User: The target is a tail protein from a viral metagenome, possibly just one domain of it: MAVTKLAGQGRQNGYNTCVIADEGTTSAAVDTEGYGITGLLIPTIDTANLTFTVSNLSDGTFYTVKDMDGSTFTITAGTGAFAVGSDDLSPLFGYRFIKVVSSATQSTAAVTFTFTLKG

The starting binder is a nanobody, numbered sequentially along its chain: QVQLQESGGGLVQAGGSLRLSCTVSGRLLSPSSIGWFRQAAGKGREFVAAMSWEDDASYHTDSVKGRFTISKDSAKNTMYLQMNSLKPEDTAVYYCAHYNSRVDLHRAEKYGNWGQGTQVTVSS

Computed backbone of the complex, before any changes:
């Protein structure tokens, strides 16, 4: 799914999405198309810790994103949608393809995550 | 500016239960999370559980899953850790702490405000 580009002044803004299907734990890969990540919009989900796998190849091996101390980069989510700003998303920078992984099965409904992007 | 006070620790026999309280004073900005950490003698601080203040999103470390429950009472500005089926390895000083994000709740160095701690001792 290609990046949706938004009209604006100056730099190109856009977004792309990925979905954890109903009864699933892992999204399909979102293609950032080399744009910089500026934010992540997280909907209400069945309560879980979200982790991320990344690759520069759509059909290659995906690797778990770690923080500098070796622990897994994790965002906790549940009821209440929220946005995560770029200051907290730096572990995801530089990878073209990203999958979102939930520690719990998403049984209530499919959930859509939106990556906001800047060219 | 955010201040935290733990209570409810004590001595309990293995298999027993305790409920820890973390009373929060000061203004909590959105988003905020309260985490519980523990430190056994001679060891570093270990993540136990955390909960978002604004909703019910929570997480527990694997070793306490099913035995410990984190909850809150927003009217009393208090976060609780209900500890059931206690084991001797749960013996530690338990701290509550505040962090103004939901990112990496398990990492103690992210938390800016800490309580004084409450001792939990589980005898066999």
């Amino acid at each position: 799914m290609a990046v949706t580009k938004l009209a604006g002044q100056g730099r190109q803004n856009g977004y792309n999405t990925c979905v954890i299907a109903d009864e699933g734990t892992t999204s399909a890969a979102v293609d950032t198309e080399g744009y910089g990540i500026t934010g992540l919009l997280i909907p209400t989900i069945d309560t879980a810790n979200l982790t991320f796998t990344v690759s520069n190849l759509s059909d290659g091996t995906f690797y778990t994103v770690k923080d500098m101390d070796g622990s897994t980069f994790t965002i906790t989510a549940g009821t209440g949608a929220f946005a995560v700003g770029s200051d907290d998303l730096s572990p995801l920078f530089g990878y073209r393809f990203i999958k979102v992984v939930s520690s719990a099965t998403q049984s209530t409904a499919a959930v859509t995550f939106t990556f906001t992007l800047k060219g | 500016q955010v201040q935290l006070q733990e209570s409810g620790g004590g001595l309990v026999q293995a298999g027993g239960s305790l409920r820890l309280s973390c009373t929060v004073s000061g203004r909590l900005l959105s988003p905020s999370s309260i985490g519980w950490f523990r430190q056994a003698a001679g060891k570093g601080r270990e993540f136990v559980a955390a909960m978002s203040w604004e909703d019910d999103a929570s997480y527990h470390t694997d070793s306490v899953k099913g035995r410990f429950t984190i909850s809150k009472d927003s009217a009393k500005n208090t976060m609780y850790l209900q500890m059931n089926s206690l084991k001797p390895e749960d013996t530690a000083v338990y701290y509550c702490a505040h962090y103004n994000s939901r990112v990496d709740l398990h990492r103690a160095e992210k938390y800016g405000n800490w309580g004084q701690g409450t001792q939990v001792t589980v005898s066999s």

Where does it sit?

Expert: On target strands carrying N49, I75 to A77, F82 and V84, the adjoining loops, and helical D88. The binder's CDR3 pairs backbones with target T74 and T76 and reaches acidic D67 and D69, while CDR2 meets N49 and T79. Every structure and outcome here is computed, and none is measured.

User: Compare Y59M+R102I+L105F with the start: which is predicted to bind more tightly?

Expert: The start, by far. The variant has no reliable placement. It alters binder Y59 beside target N49, R102 against F82, and L105 against T76, so blame cannot be assigned.

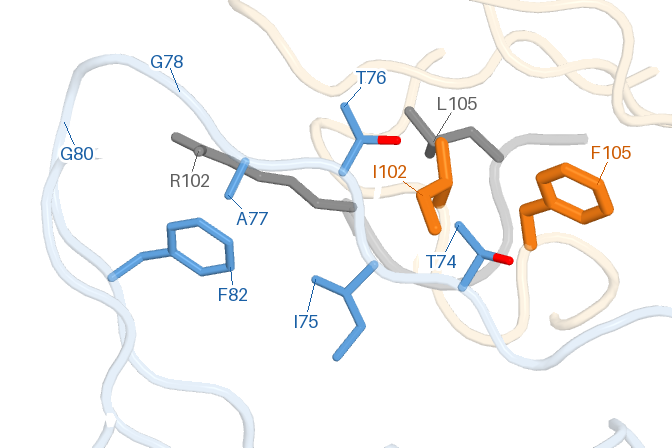
R102I and L105F near target T76 and F82, with old side chains gray, new ones orange and target residues blue. Dashes in these pictures mark polar contacts in a single prediction; the text counts only contacts that most of the models share.

User: Would S58F+Y99R+E109G give me a better predicted binder?

Expert: Yes, and it becomes the incumbent. In CDR2, F58 rests against target T47, which serine only grazed. G109 removes an acid near target D69, plausibly easing repulsion, and binder R107 now leans on D69. Position 99 has no lasting contact either way. No substitution earns the credit alone.

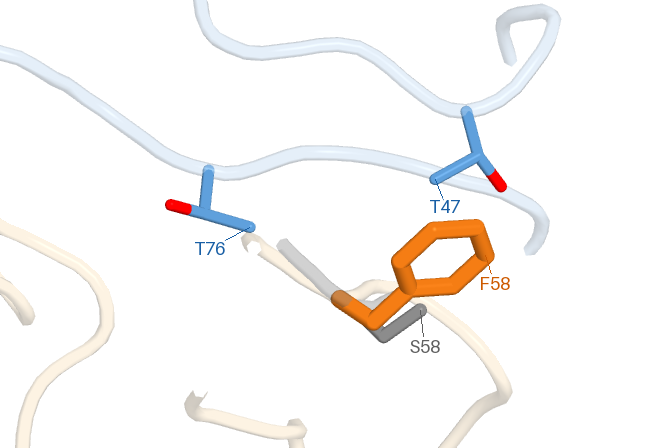
S58F beside target T47 and T76.

User: Give me a call on Y59F+V103I+L105N: keep, cut, or indifferent?

Expert: Cut; predicted binding worsens sharply, with no dependable pose. Binder Y59 loses its hydroxyl, V103 grows beside target F73 and I75, and L105 turns polar against T76. Any could be responsible.

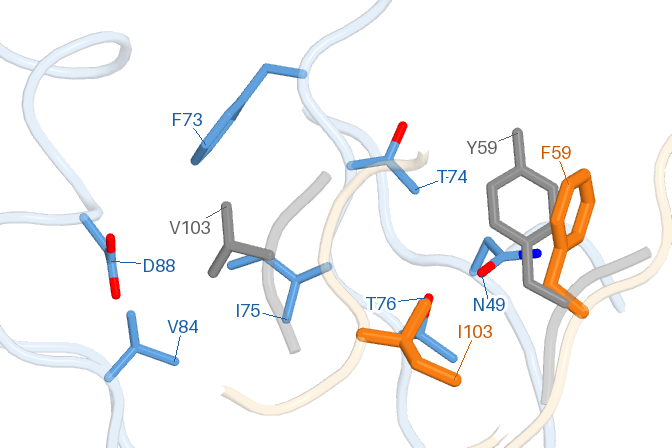
V103I and Y59F, overlaid on the earlier pose, near target N49, F73 and I75.

User: Which does the modelling favor, L105F alone or the incumbent?

Expert: The incumbent, by a wide margin. Binder L105 lies against target T76, and with phenylalanine no convincing complex forms. The rigid, larger ring probably fits poorly there, which could also account for the first round.

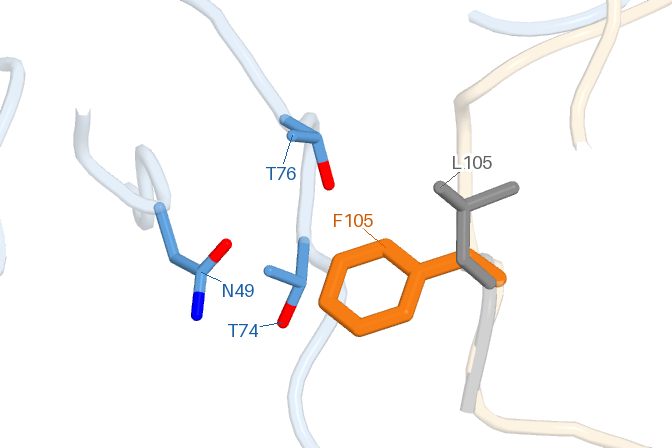
L105F near target N49, T74 and T76.

User: Should I expect a better binder from F58V+R102H+D104Y?

Expert: No, a worse one is predicted. V58 gives up target T47, while H102 preserves the backbone pairing with T76. Y104 spreads over target D67, F73, D88 and P91 but loses the hydrogen bonds to T74. Binder Y59 and L105 also lose contacts, and CDR2's gains around target A77 to T79 apparently fail to compensate.

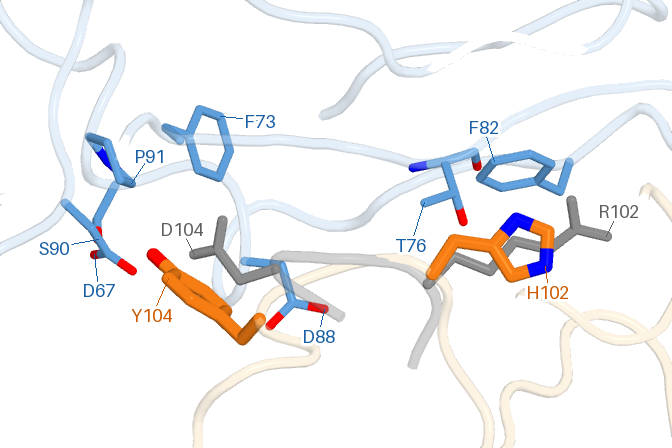
D104Y and R102H among target D67, F73, T76 and F82.

User: Keep or cut D104E+L105F?

Expert: Cut; modelled binding falls steeply and the pose is uncertain. E104 lengthens the acid that bonds to target T74, but L105F does comparable damage alone, so we learn little about glutamate.

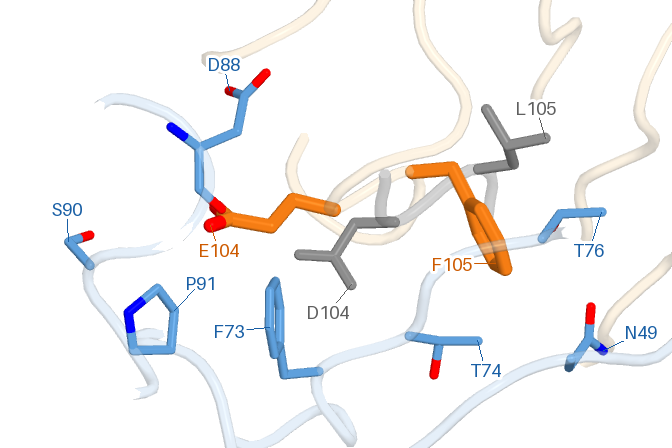
D104E and L105F near target F73, T74 and T76.

User: Y59S against the incumbent: which should bind more tightly?

Expert: Y59S, which the prediction makes the new incumbent. Tyrosine lay against target N49 and T74, whereas serine hydrogen-bonds to N49. A small hydroxyl side chain seems to suit that amide better than a broad ring.

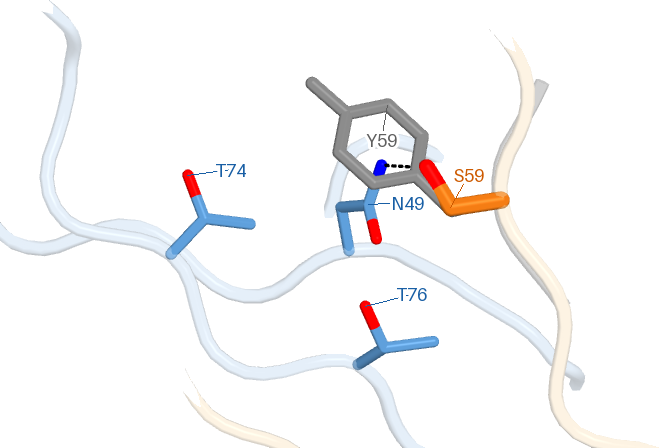
Y59S beside target N49, T74 and T76.

User: Would D55A+R102N+V103Y be a predicted improvement?

Expert: No, it is far worse, with no settled pose. A55 cannot make aspartate's side-chain bonds to the target backbone at T79 and G80. N102 shortens the residue against F82, and Y103 may crowd F73 and I75. These effects are inseparable here.

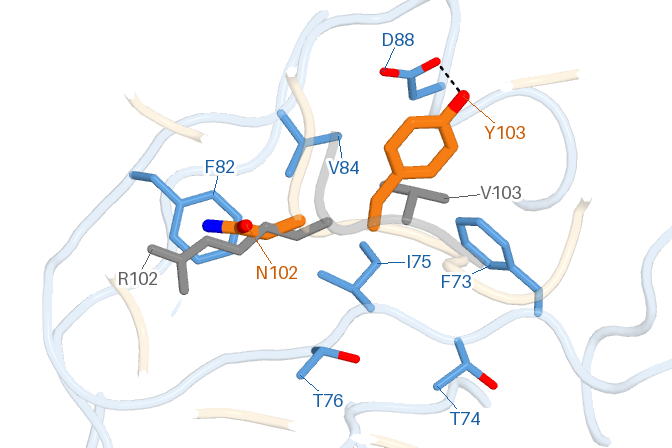
V103Y and R102N near target F73, I75 and F82.

User: What is the call on A57T+H106L?

Expert: Cut; computed binding is much weaker and the placement unreliable. Threonine adds bulk where binder A57 nestles against target T76 and A77, and leucine cannot reproduce H106's hydrogen bond to target S71. Either might matter.

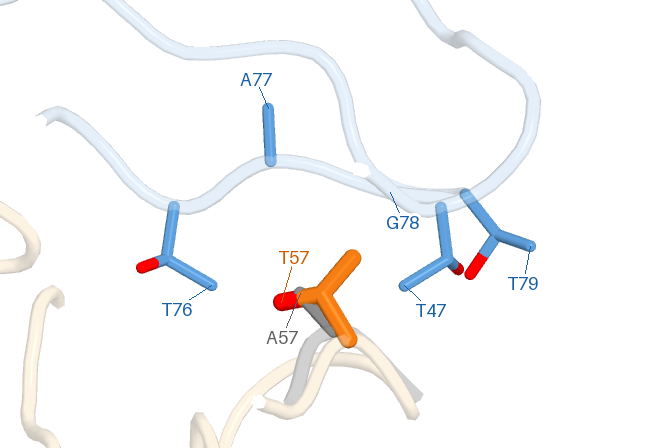
A57T, overlaid on the earlier pose, beside target T76 and A77.

User: Which comes out ahead, S59R+V103E+R107W or the incumbent?

Expert: The incumbent is predicted to bind far better, and the variant finds no credible pose. R59 replaces target N49's small partner, E103 brings an acid to hydrophobic F73 and I75 beside D88, and W107 forfeits the salt bridges to D67 and D69. All look unfavorable, though none is isolated.

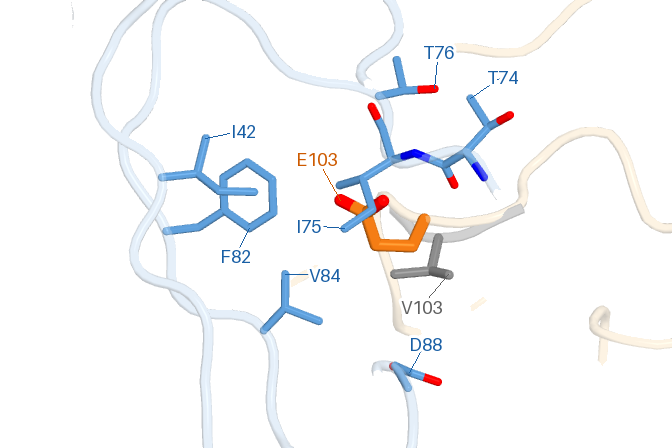
V103E, overlaid on the earlier pose, near target I75, V84 and D88.

User: Is D55L+F58L+S101D likely to bind better?

Expert: No, much worse in the model, which cannot place it reliably. L55 lacks the carboxylate that bonds to target T79 and G80, L58 removes the ring against T47, and D101 may repel target D88.

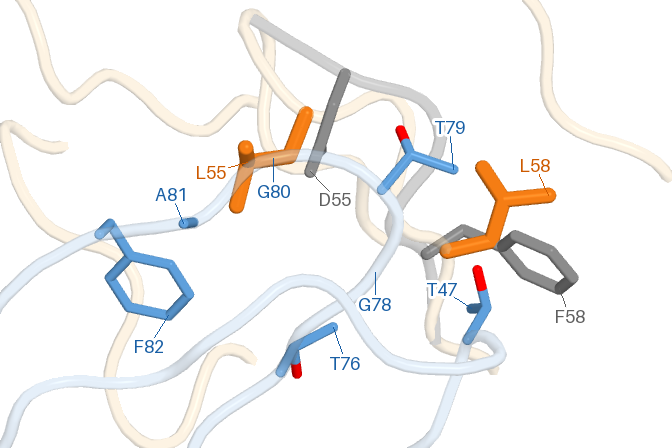
D55L and F58L, overlaid on the earlier pose, near target T47, T79 and G80.

User: And S59H+S101A+R102L: keep, cut, or indifferent?

Expert: Cut; the predicted loss is large. H59 touches target N49 without the hydrogen bond, A101 still only brushes D88, and L102 retains the T76 pairing and F82 contact. Binder R99 even gains a salt bridge to D88. The contacts hardly explain so big a drop.

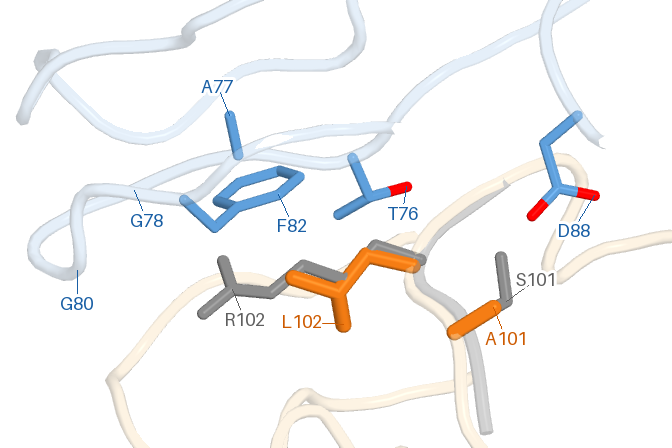
R102L and S101A near target T76, F82 and D88.

User: Compare D104V with the incumbent: which is predicted to hold tighter?

Expert: The incumbent, by a long way. Binder D104 lies against target F73 and bonds to the T74 backbone, while valine pairs with T76 instead. Binder D55 loses target G80, and A57 loses T76. The aspartate may set the loop's alignment, outweighing its proximity to acidic D67.

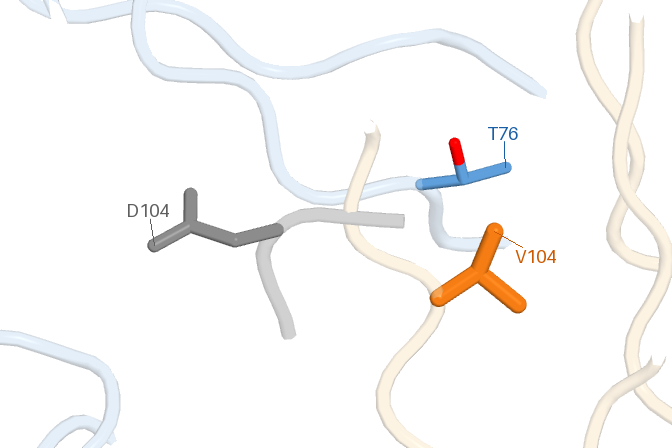
D104V at target T76, with the old binder overlaid on the new pose.

User: Would D104L give me a better binder?

Expert: No, the prediction is far worse. The pose shifts, and leucine likewise trades target T74 for T76, with the same CDR2 losses. Leucine is close to aspartate in shape, suggesting that the polar group is what matters.

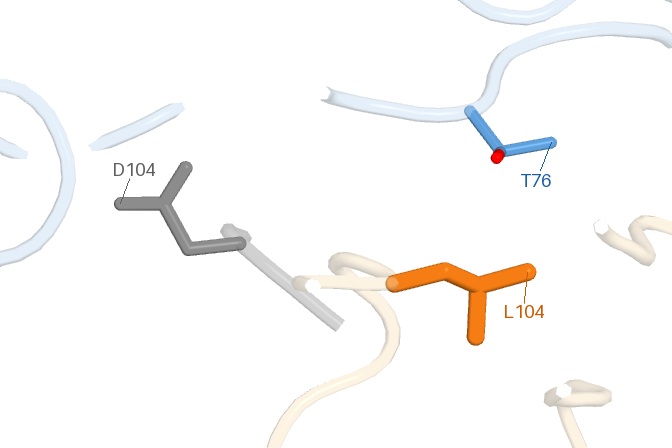
D104L at target T76, with the old binder overlaid on the new pose.

User: Your call on R107N?

Expert: Cut; predicted binding worsens. Arginine's salt bridges to target D67 and D69 give way to a neutral hydrogen bond with D69. Binder K110 picks up D67, but the acidic loop seems to prefer a long positive side chain at 107.

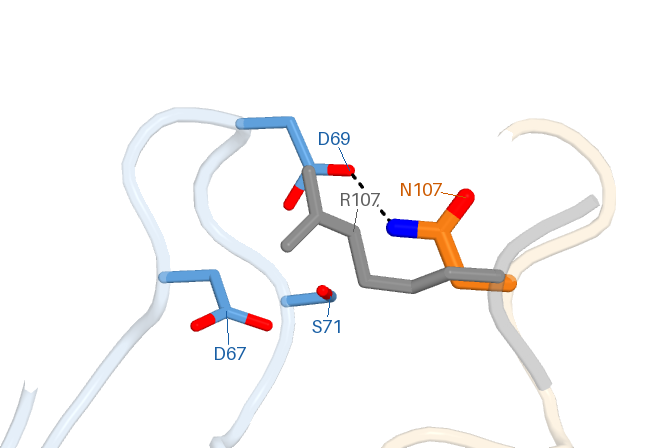
R107N near target D67, D69 and S71.

User: Which is the tighter predicted binder, D55Y+S101N+R102F or the incumbent?

Expert: The incumbent. Y55 covers target T79, G80 and F82 but gives up aspartate's hydrogen bonds. N101 bonds to D88, and F102 retains the T76 pairing and F82 contact. The loss at 55 is a plausible cause, but unproven.

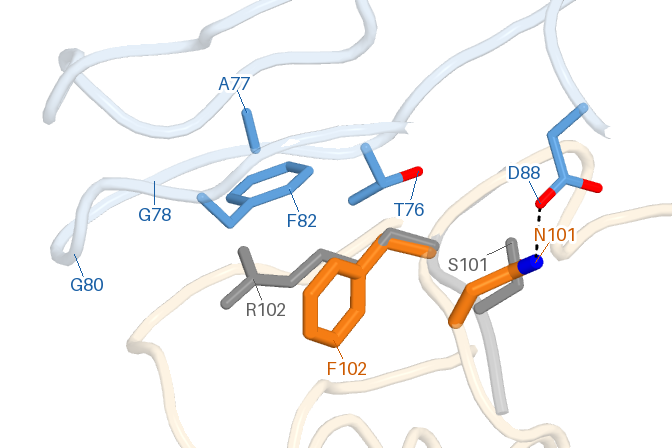
R102F and S101N near target T76, F82 and D88.

User: Should E54D+A108P bind better?

Expert: Yes, it is predicted to, and it becomes the incumbent. Neither position touches the target consistently, before or after, so contacts do not explain the gain. Proline might stiffen CDR3, but that is conjecture.

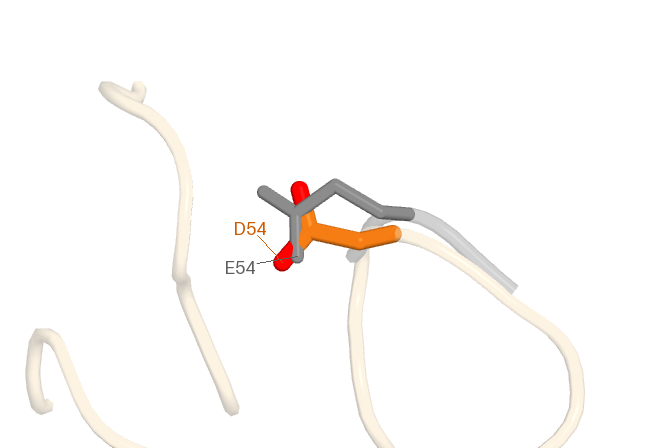
E54D, with no target residue close enough to draw.

User: Keep or cut S59H+V103M+D104Y?

Expert: Cut; expected binding drops heavily, leaving no trustworthy pose. The round replaces the serine bonded to target N49, the compact valine against F73 and I75, and the aspartate bonded to T74, so no single cause stands out.

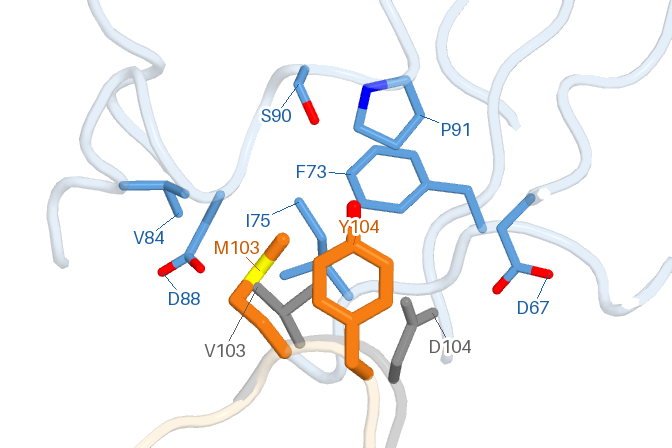
V103M and D104Y near target F73, I75 and D88.

User: Which design is best overall?

Expert: The one carrying E54D+S58F+Y59S+Y99R+A108P+E109G. It is predicted to bind far better than the start, with moderate confidence in its interface: QVQLQESGGGLVQAGGSLRLSCTVSGRLLSPSSIGWFRQAAGKGREFVAAMSWDDDAFSHTDSVKGRFTISKDSAKNTMYLQMNSLKPEDTAVYYCAHRNSRVDLHRPGKYGNWGQGTQVTVSS

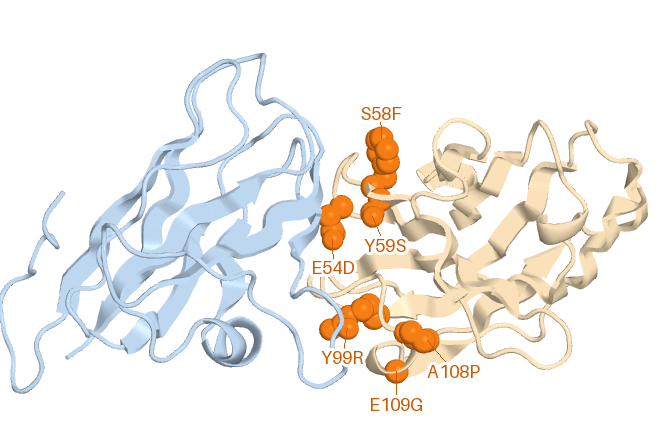
The final complex, with the target pale blue, the binder pale orange and side chains that differ from the start as orange spheres.

User: What does this target want from a binder?

Expert: The predictions favor a CDR3 that pairs backbones with target T74 and T76. Single substitutions support aspartate at binder 104 for T74, leucine over phenylalanine at 105 against T76, arginine at 107 for D67 and D69, and, in CDR2, serine over tyrosine at 59 for N49.

Evidence from combined substitutions is weaker. It favors compact V103 against target F73 and I75, R102 against F82, H106 bonding to S71, small A57 by T76 and A77, aromatic F58 against T47, and D55 bonding to the backbone at T79 and G80.

The predictions argue against aliphatic residues at 104, a bulky ring at 105 and losing the charge at 107. More tentatively, they discourage enlarging 103, stripping CDR2's hydrogen bonds or placing extra acids near the target's aspartates.